Our target is the organic hydroperoxide resistance protein of Limosilactobacillus fermentum, or possibly one domain of it. Proteins of this family help bacteria detoxify organic hydroperoxides. Here is the target's sequence: MTFRSLYHTEVINDAGLNGHARVTLGGDLDVLTSSPLQDDPGTNPEQLLGLALATCLNATIEAEEGRRGLEHAAEVKVGVDMGKDTEGYQFFLDCQVRIPQVAEAEAQEILVKCERRCPVSKIVGSSQNVRVHLVKQFAF
The binder is a nanobody, a single antibody domain that touches its target mainly through three loops, CDR1, CDR2 and CDR3. We number it straight along the chain, not by an antibody scheme. It begins as: QVQLQESGGGLVQAGGSLRLSCAASGSISSLDIFTWYRQAPGKQREWVATMWPGDIILYASSVEGRFTLSRDNAKNTVYLQMNSLKPEDTAVYYCNLYRDKVSYWGQGTQVTVSS

Predicted starting complex, target first:
Amino acid sequence: MTFRSLYHTEVINDAGLNGHARVTLGGDLDVLTSSPLQDDPGTNPEQLLGLALATCLNATIEAEEGRRGLEHAAEVKVGVDMGKDTEGYQFFLDCQVRIPQVAEAEAQEILVKCERRCPVSKIVGSSQNVRVHLVKQFAF
Amino acid sequence: QVQLQESGGGLVQAGGSLRLSCAASGSISSLDIFTWYRQAPGKQREWVATMWPGDIILYASSVEGRFTLSRDNAKNTVYLQMNSLKPEDTAVYYCNLYRDKVSYWGQGTQVTVSS
């Protein structure tokens, strides 16, 4: 099976944990990075991962809301934690989703469809370290 | 469909201990994700602790070292042992089970810590 590329971008980090990460093709994002275990300014892999999932999933839900004639009202909040294991660290993602303008049953149907369609969910969704679930209110 | 029932809440003096239970209506496994949340009156719900698959347990910084989460598969029950309790731990504590993309919630149990 052959896939056609619909979009290509490139990013670099040539500094490691403390320095800059930036888009080198298709945009101009440049962010300072720093350790999440220090009280320094900058972002980190945890925040970038959380932002990627939150953005992609909410955009996917926005498209489904549009197909149903709804104005966009969904919100996605991702808790990202890091824990130690025997070979370093692991991340854990608790992705909480609100879809407030429909009843719970329809909101769950929307979320199930959008998890199947969201490109980031397709990458991370089989991990035991990721949960994506509907909530009435965020728990963090 | 899973039903959860919390128990073990009550009134306790500061410095005391309580053990909360979350009993599931069916079998539980190491693939299930269990979370305790708490909510004080007029405040947002707060994450307390999560047991991730493989019995990896993470705690909120406000409770780490004082609370211990554990699981008994034979009893289909998850426990939250709460030691060195403080008045700020006063809240309704809720158990959550995540399985197969669905969250199940208990009704909550009240914990009140007096000074």
């Amino acid at each position: 099976m052959t896939f056609r590329s619909l979009y290509h971008t490139e990013v670099i980090n040539d500094a490691g944990l403390n320095g800059h990460a930036r888009v080198t093709l298709g945009g101009d994002l440049d962010v300072l990075t720093s350790s999440p275990l220090q009280d320094d300014p900058g972002t980190n892999p945890e925040q970038l991962l959380g932002l990627a999932l939150a953005t992609c999933l909410n955009a996917t839900i926005e498209a489904e809301e549009g197909r149903r004639g709804l104005e966009h009202a969904a919100e996605v909040k991702v808790g990202v934690d890091m824990g130690k294991d025997t070979e370093g660290y692991q991340f854990f993602l608790d992705c909480q989703v609100r879809i407030p303008q429909v009843a719970e049953a329809e909101a769950q149907e929307i979320l199930v469809k959008c998890e199947r369609r969201c490109p980031v969910s397709k990458i991370v969704g089989s991990s035991q370290n990721v949960r994506v679930h509907l909530v009435k209110q965020f728990a963090f | 469909q899973v039903q959860l029932q919390e128990s073990g809440g009550g009134l306790v003096q500061a410095g005391g201990s309580l053990r909360l239970s979350c009993a599931a209506s069916g079998s539980i496994s190491s693939l299930d994700i269990f979370t305790w949340y708490r909510q004080a009156p007029g405040k947002q719900r707060e994450w307390v602790a999560t047991m991730w698959p493989g019995d990896i347990i993470l705690y909120a910084s406000s409770v780490e070292g004082r609370f211990t989460l554990s699981r008994d598969n034979a009893k289909n029950t998850v426990y939250l042992q709460m030691n060195s309790l403080k008045p700020e731990d006063t809240a309704v504590y809720y158990c959550n089970l995540y399985r197969d993309k669905v969250s199940y919630w208990g009704q909550g149990t009240q914990v009140t810590v007096s000074s």

Where does it sit? Mostly on target strands, around Phe92 to Asp94 and Val130 to His133, with the loop residues Gln128 and Asn129 close by, Ala139 near the chain's end, and Glu115 on a helix. The surface is mixed: greasy at Phe92 and Val130, positive at Arg131, negative at Asp94 and Glu115.

What does the starting binder do there? In CDR1, Ile33 packs against Arg131 and Thr35 hydrogen-bonds to it. In CDR2, Trp52 covers a broad patch from Phe92 to Arg131, Pro53 touches Gln128, and Ile56 and Leu58 both rest on Phe92. In CDR3, Tyr98 lies along Arg131, Val132 and His133, while Lys101 forms a salt bridge with Glu115. All of this is computed, structures and outcomes alike; no assay stands behind any of it. In each trial we compare a variant with the baseline, meaning the best design so far.

Where does the p.Ile33Glu/p.Thr35Leu variant land relative to the baseline? Below it, by prediction, so the starting design stays. Both CDR1 residues serve Arg131 in the baseline, one by packing and one by a hydrogen bond. In the variant, the model places neither new side chain with confidence. Leucine's side chain cannot hydrogen-bond, which may be part of the cost. Glutamate's charge ought to suit an arginine, yet it does not rescue the pair, and the trial cannot divide the blame.

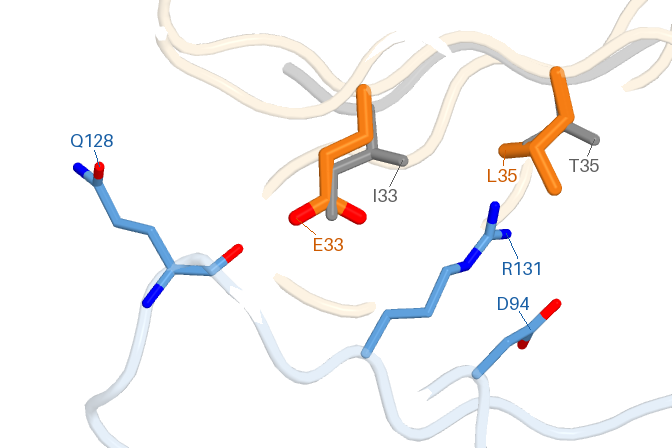
Close-up of p.Ile33Glu/p.Thr35Leu, with the old side chains gray, the new ones orange, and target residues Asp94, Gln128 and Arg131 blue. Here and below, any dashes link polar atoms that lie close in one sampled model; a bond that most other predictions lack is treated as absent in the text.

Would the p.Thr35Tyr/p.Pro53Phe variant hurt the binder's grip on the target? Yes, it is predicted to weaken binding, and the baseline is unchanged. Thr35 gives up its place beside Arg131, and Pro53, in CDR2, gives up its packing on Gln128. Neither replacement settles into a position we can trust. Both newcomers are much bulkier than what they replace, so crowding is a reasonable suspicion, though we cannot say at which position.

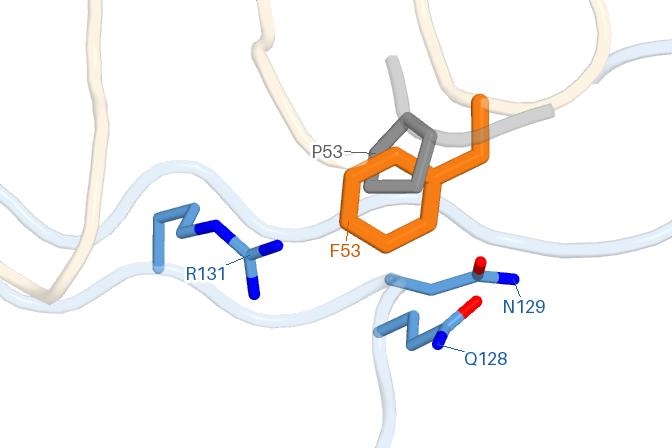
Close-up of p.Pro53Phe, with target residues Gln128, Asn129 and Arg131.

Does the p.Ile56Phe/p.Ile57Val variant weaken or strengthen the association of the binder with the target? It strengthens it, the model expects, and both mutations join the baseline. Residue 56 sits in CDR2 over the target's Phe92. As isoleucine it touches only that residue; as phenylalanine it also reaches Asp85 and Gln90. The larger aromatic side chain probably covers more of the surface. Residue 57 has no steady contact before or after, so its share is unknown. Elsewhere, the binder's Leu31 now packs on Gln128 and Trp47 on Phe140, while Tyr37 loses its hydrogen bonds to Asp94 and Arg131.

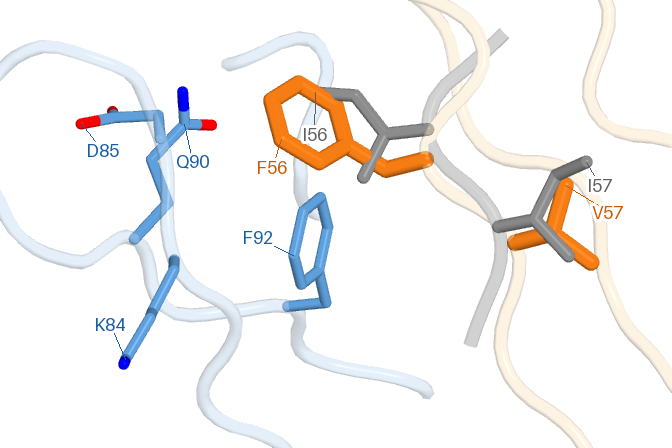
Close-up of p.Ile56Phe/p.Ile57Val, with target residues Lys84, Asp85, Gln90 and Phe92.

Can p.Tyr98Glu be regarded as beneficial for engagement of the target? No, the prediction makes it detrimental, and Tyr98 stays. This CDR3 tyrosine packs on Arg131, Val132 and His133 and hydrogen-bonds to the backbone of Val132. Glutamate keeps only Arg131, though it adds a salt bridge there. Opposite charges do suit each other, but here the new pairing apparently does not repay the lost contacts.

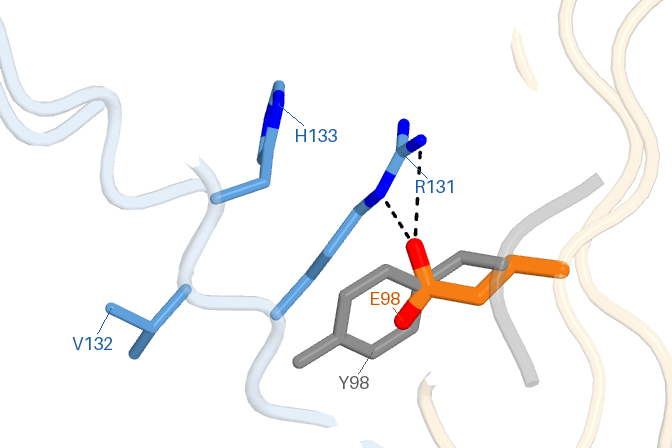
Close-up of p.Tyr98Glu, with target residues Arg131, Val132 and His133.

Does p.Leu31Lys/p.Phe56Ile weaken or strengthen binding to the target? It weakens it, in the model's estimate, and neither mutation is kept. Leu31, in CDR1, packs on Gln128; the lysine finds no steady partner. At position 56, isoleucine retreats to Phe92 alone, losing Asp85 and Gln90. The binder's Asn96 and Ser103 gain hydrogen bonds to Arg131 and His133, but these do not make up the difference. Isoleucine's smaller reach is a likely contributor, though the two mutations arrive together.

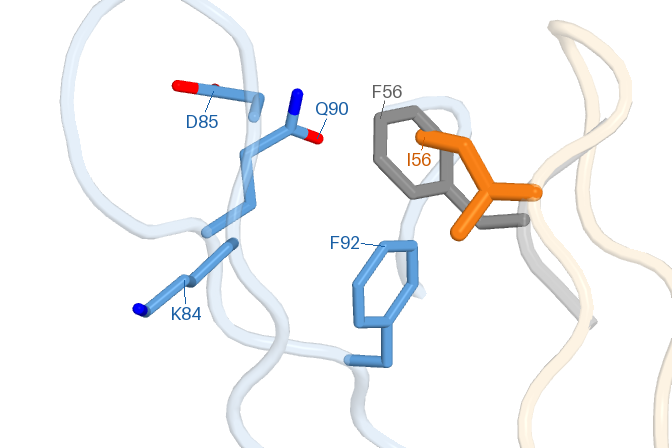
Close-up of p.Phe56Ile, with target residues Lys84, Asp85, Gln90 and Phe92.

Say what p.Phe56Val does to the interaction with the target. It loosens the interaction, and by a large predicted margin, so phenylalanine remains. This time position 56 changes alone. Valine still touches Phe92 but no longer Asp85 or Gln90, and the same hydrogen bonds from Asn96 and Ser103 appear without rescuing it. A small side chain here probably leaves too much of the surface uncovered.

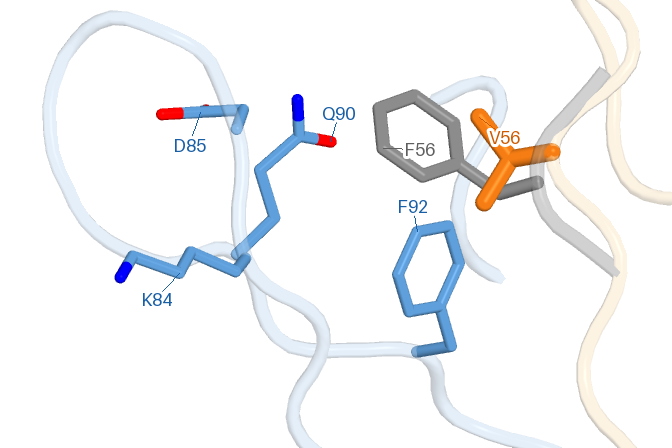
Close-up of p.Phe56Val, with target residues Lys84, Asp85, Gln90 and Phe92.

Where does the p.Leu31Phe variant land relative to the baseline? Below it, according to the prediction, and Leu31 is retained. Yet phenylalanine still packs on Gln128, and the binder's Tyr37 and Asn96 both gain hydrogen bonds to Arg131. The one listed loss is Trp47's packing on Phe140. The contacts do not really explain this result, and we should leave it there.

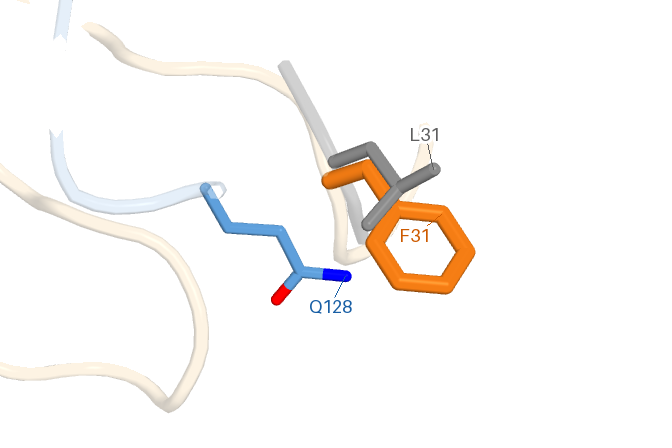
Close-up of p.Leu31Phe, with target residue Gln128.

Would the p.Leu31Ser variant hurt the binder's grip on the target? No, it is predicted to improve it, and serine enters the baseline. The new residue still packs on Gln128, despite being much smaller than leucine, and the binder's Trp47 now packs on Ala139. Perhaps a small, polar residue is simply more at ease beside a polar glutamine.

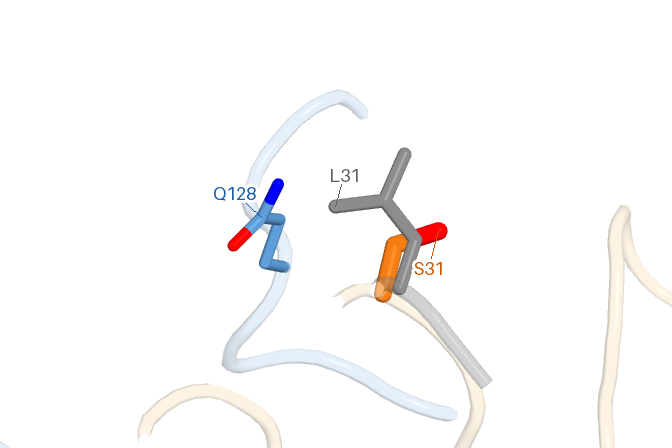
Close-up of p.Leu31Ser, with target residue Gln128.

Does the p.Thr35Asn/p.Phe56Leu variant weaken or strengthen the association of the binder with the target? It weakens it, and the modelled drop is large; the baseline holds. There, Thr35 hydrogen-bonds to Arg131, while Phe56 spans Lys84, Asp85, Gln90 and Phe92. Neither asparagine nor leucine is placed reliably. Leucine is greasy but lacks an aromatic ring, which may matter at 56; how much asparagine adds to the damage is not resolved.

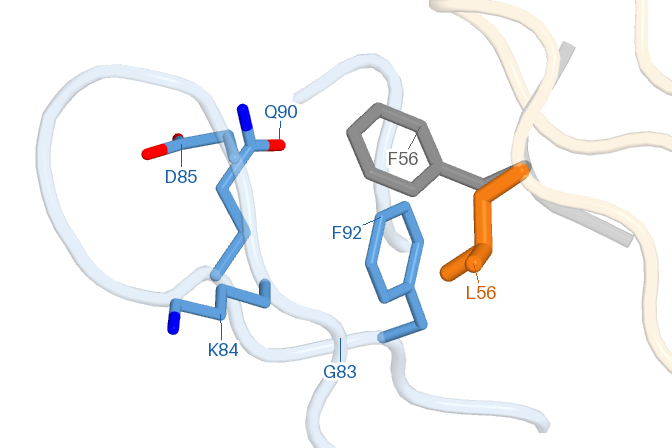
Close-up of p.Phe56Leu, with target residues Gly83, Lys84, Asp85, Gln90 and Phe92.

Can p.Ile33Thr/p.Phe56Val be regarded as beneficial for engagement of the target? No, it is detrimental, strongly so by prediction, and the baseline does not move. Ile33 loses its confident packing on Arg131, and Phe56 its whole four-residue patch. We have already seen valine at 56 fare very badly alone, so it plausibly does much of the harm here. Threonine's own effect stays hidden.

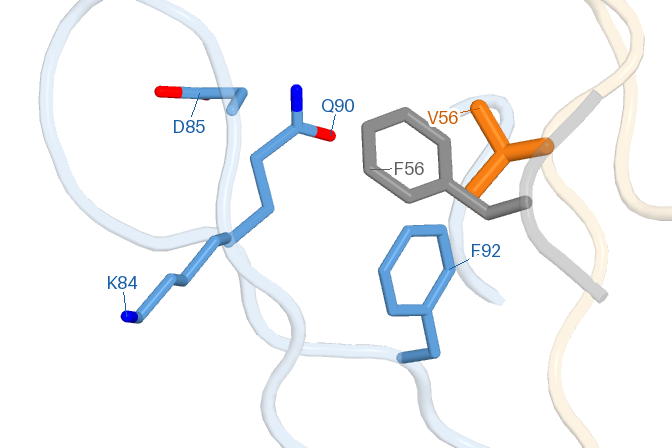
Close-up of p.Phe56Val, made together with p.Ile33Thr, with target residues Lys84, Asp85, Gln90 and Phe92.

Does p.Trp52Phe weaken or strengthen binding to the target? It weakens it, and the expected loss is large, so the tryptophan stays. From CDR2, Trp52 packs on Phe92, Leu93, Asp94, Asn129, Val130 and Arg131. Phenylalanine keeps just Phe92 and Asn129. Both are aromatic, so the likely difference is size: the smaller ring cannot cover the same ground. A new hydrogen bond from the binder's Gln39 to Gln137 does not compensate.

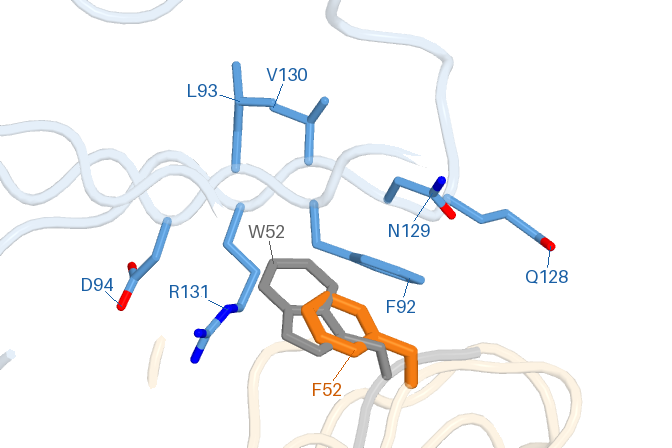
Close-up of p.Trp52Phe, with target residues Phe92, Leu93, Asp94, Gln128, Asn129, Val130 and Arg131.

Say what p.Thr50Tyr/p.Tyr98Val does to the interaction with the target. It loosens the interaction, in the model's view, and neither mutation is adopted. Thr50, in CDR2, makes only marginal contact with Arg131; the tyrosine there packs on and hydrogen-bonds to Asp94. Meanwhile position 98 trades Arg131 and Val132 for His133 alone, and valine's side chain cannot hydrogen-bond. The whole binder also shifts, and Thr35 loses its bond to Arg131, so the cause cannot be pinned to one residue.

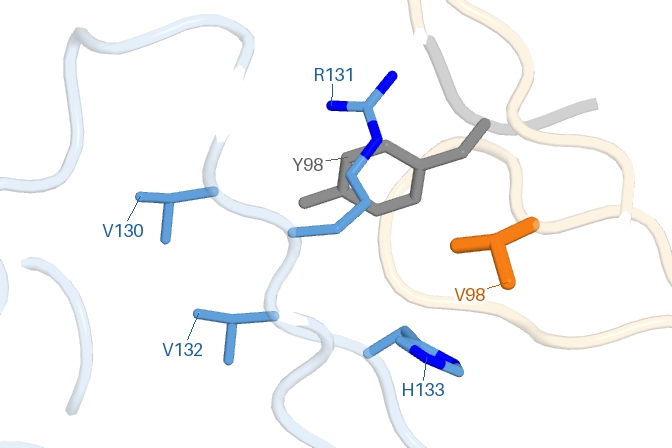
Close-up of p.Tyr98Val, with target residues Val130, Arg131, Val132 and His133.

Where does the p.Phe56Tyr/p.Asn96Thr variant land relative to the baseline? Below it, as predicted, and Phe56 and Asn96 both remain. Tyrosine is aromatic too, but here it packs only on Phe92, without Lys84, Asp85 or Gln90. Its added polar group may sit less comfortably in this spot. Residue 96, in CDR3, has only a marginal contact with Arg131 either way, though its part in the result is not isolated.

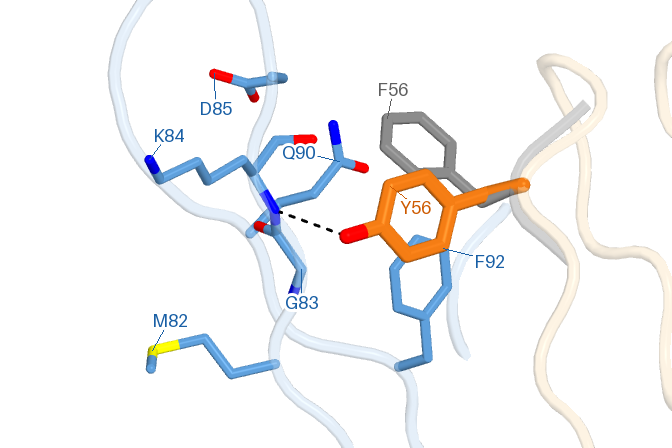
Close-up of p.Phe56Tyr, with target residues Met82, Gly83, Lys84, Asp85, Gln90 and Phe92.

Would the p.Tyr98Glu variant, now tested on the updated baseline, hurt the binder's grip on the target? Yes, it would weaken binding, and the predicted loss is large; tyrosine stays. Glutamate again forms a salt bridge with Arg131, and it packs on His133 as well. But Tyr98's contacts with Val132 are gone, and so are Ser31's packing on Gln128 and Lys101's hydrogen bond to the backbone of Gly125. Once more, the added charge pairing does not seem to cover the losses.

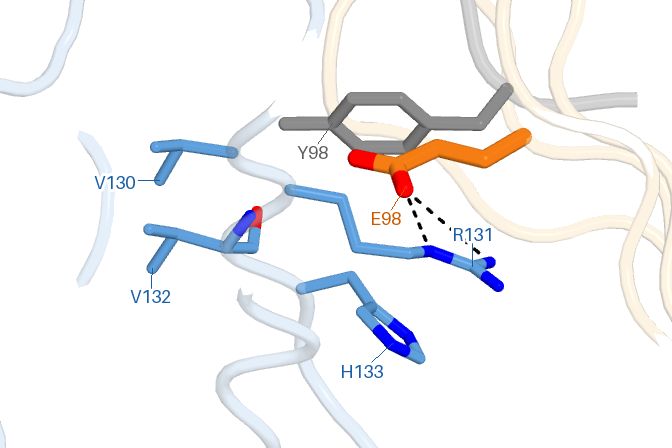
Close-up of p.Tyr98Glu on the updated baseline, with target residues Val130, Arg131, Val132 and His133.

Does the p.Leu58Phe/p.Tyr98Glu variant weaken or strengthen the association of the binder with the target? It strengthens it, by prediction, and both mutations are carried forward. Leu58, in CDR2, packs on Asp81; phenylalanine there also covers Met82, Gly83 and Phe92. Glu98 makes its salt bridge with Arg131, and Tyr37 and Asn96 add hydrogen bonds to that same arginine. The losses at Gln128 and Gly125 recur. Since glutamate alone fails on this very baseline, Phe58 probably supplies the missing packing, but Phe58 is never tested without Glu98.

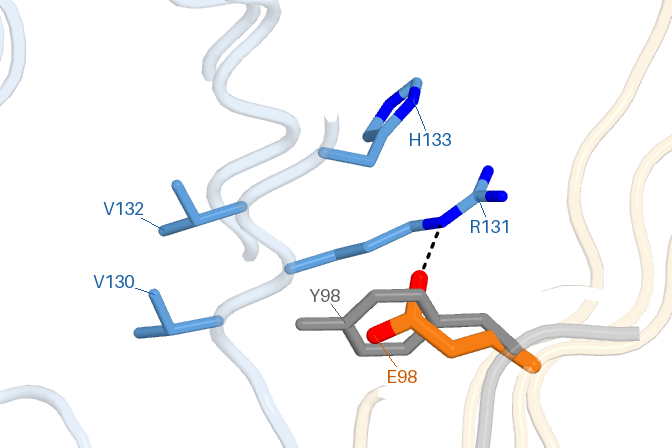
Close-up of p.Tyr98Glu, made together with p.Leu58Phe, with target residues Val130, Arg131, Val132 and His133.

So which design is the overall best? It is this one, carrying p.Leu31Ser/p.Ile56Phe/p.Ile57Val/p.Leu58Phe/p.Tyr98Glu. It is predicted to be far better than the start, with moderate confidence in its modelled interface: QVQLQESGGGLVQAGGSLRLSCAASGSISSSDIFTWYRQAPGKQREWVATMWPGDFVFYASSVEGRFTLSRDNAKNTVYLQMNSLKPEDTAVYYCNLERDKVSYWGQGTQVTVSS

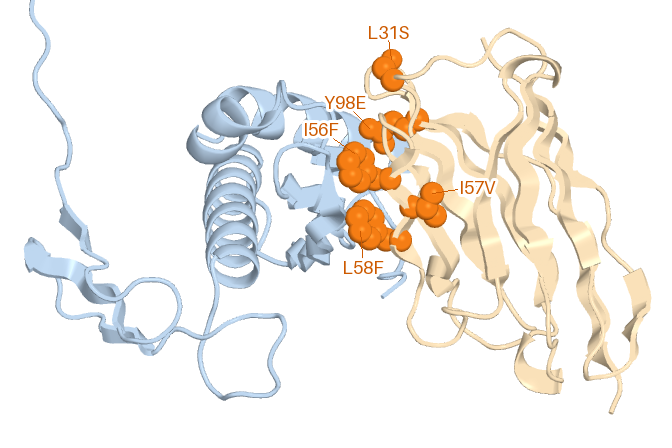
The whole final complex, target pale blue and binder pale orange, with the side chains that differ from the start shown as orange spheres.

What, then, does this target want from a binder? The predictions favor broad aromatic cover from CDR2. Position 52 wants tryptophan; even phenylalanine falls well short. Position 56 wants phenylalanine: valine alone is much worse, and isoleucine, leucine and tyrosine all appear in losing combinations. Position 58 seems to welcome phenylalanine, at least beside Glu98.

Around Arg131, the predictions favor keeping Ile33 and Thr35, though every replacement there comes with a second mutation. Glutamate at 98 can pair with the arginine's charge, but it is favored only alongside Phe58; without it, tyrosine does better. At 31, near Gln128, small and polar serine is preferred to leucine, and phenylalanine is not. Lys101 keeps its salt bridge with Glu115 in the final model, a sensible match of charges that no trial tests.

What should we avoid? Shrinking the aromatic residues at 52 and 56, and counting on a new salt bridge to pay for lost packing.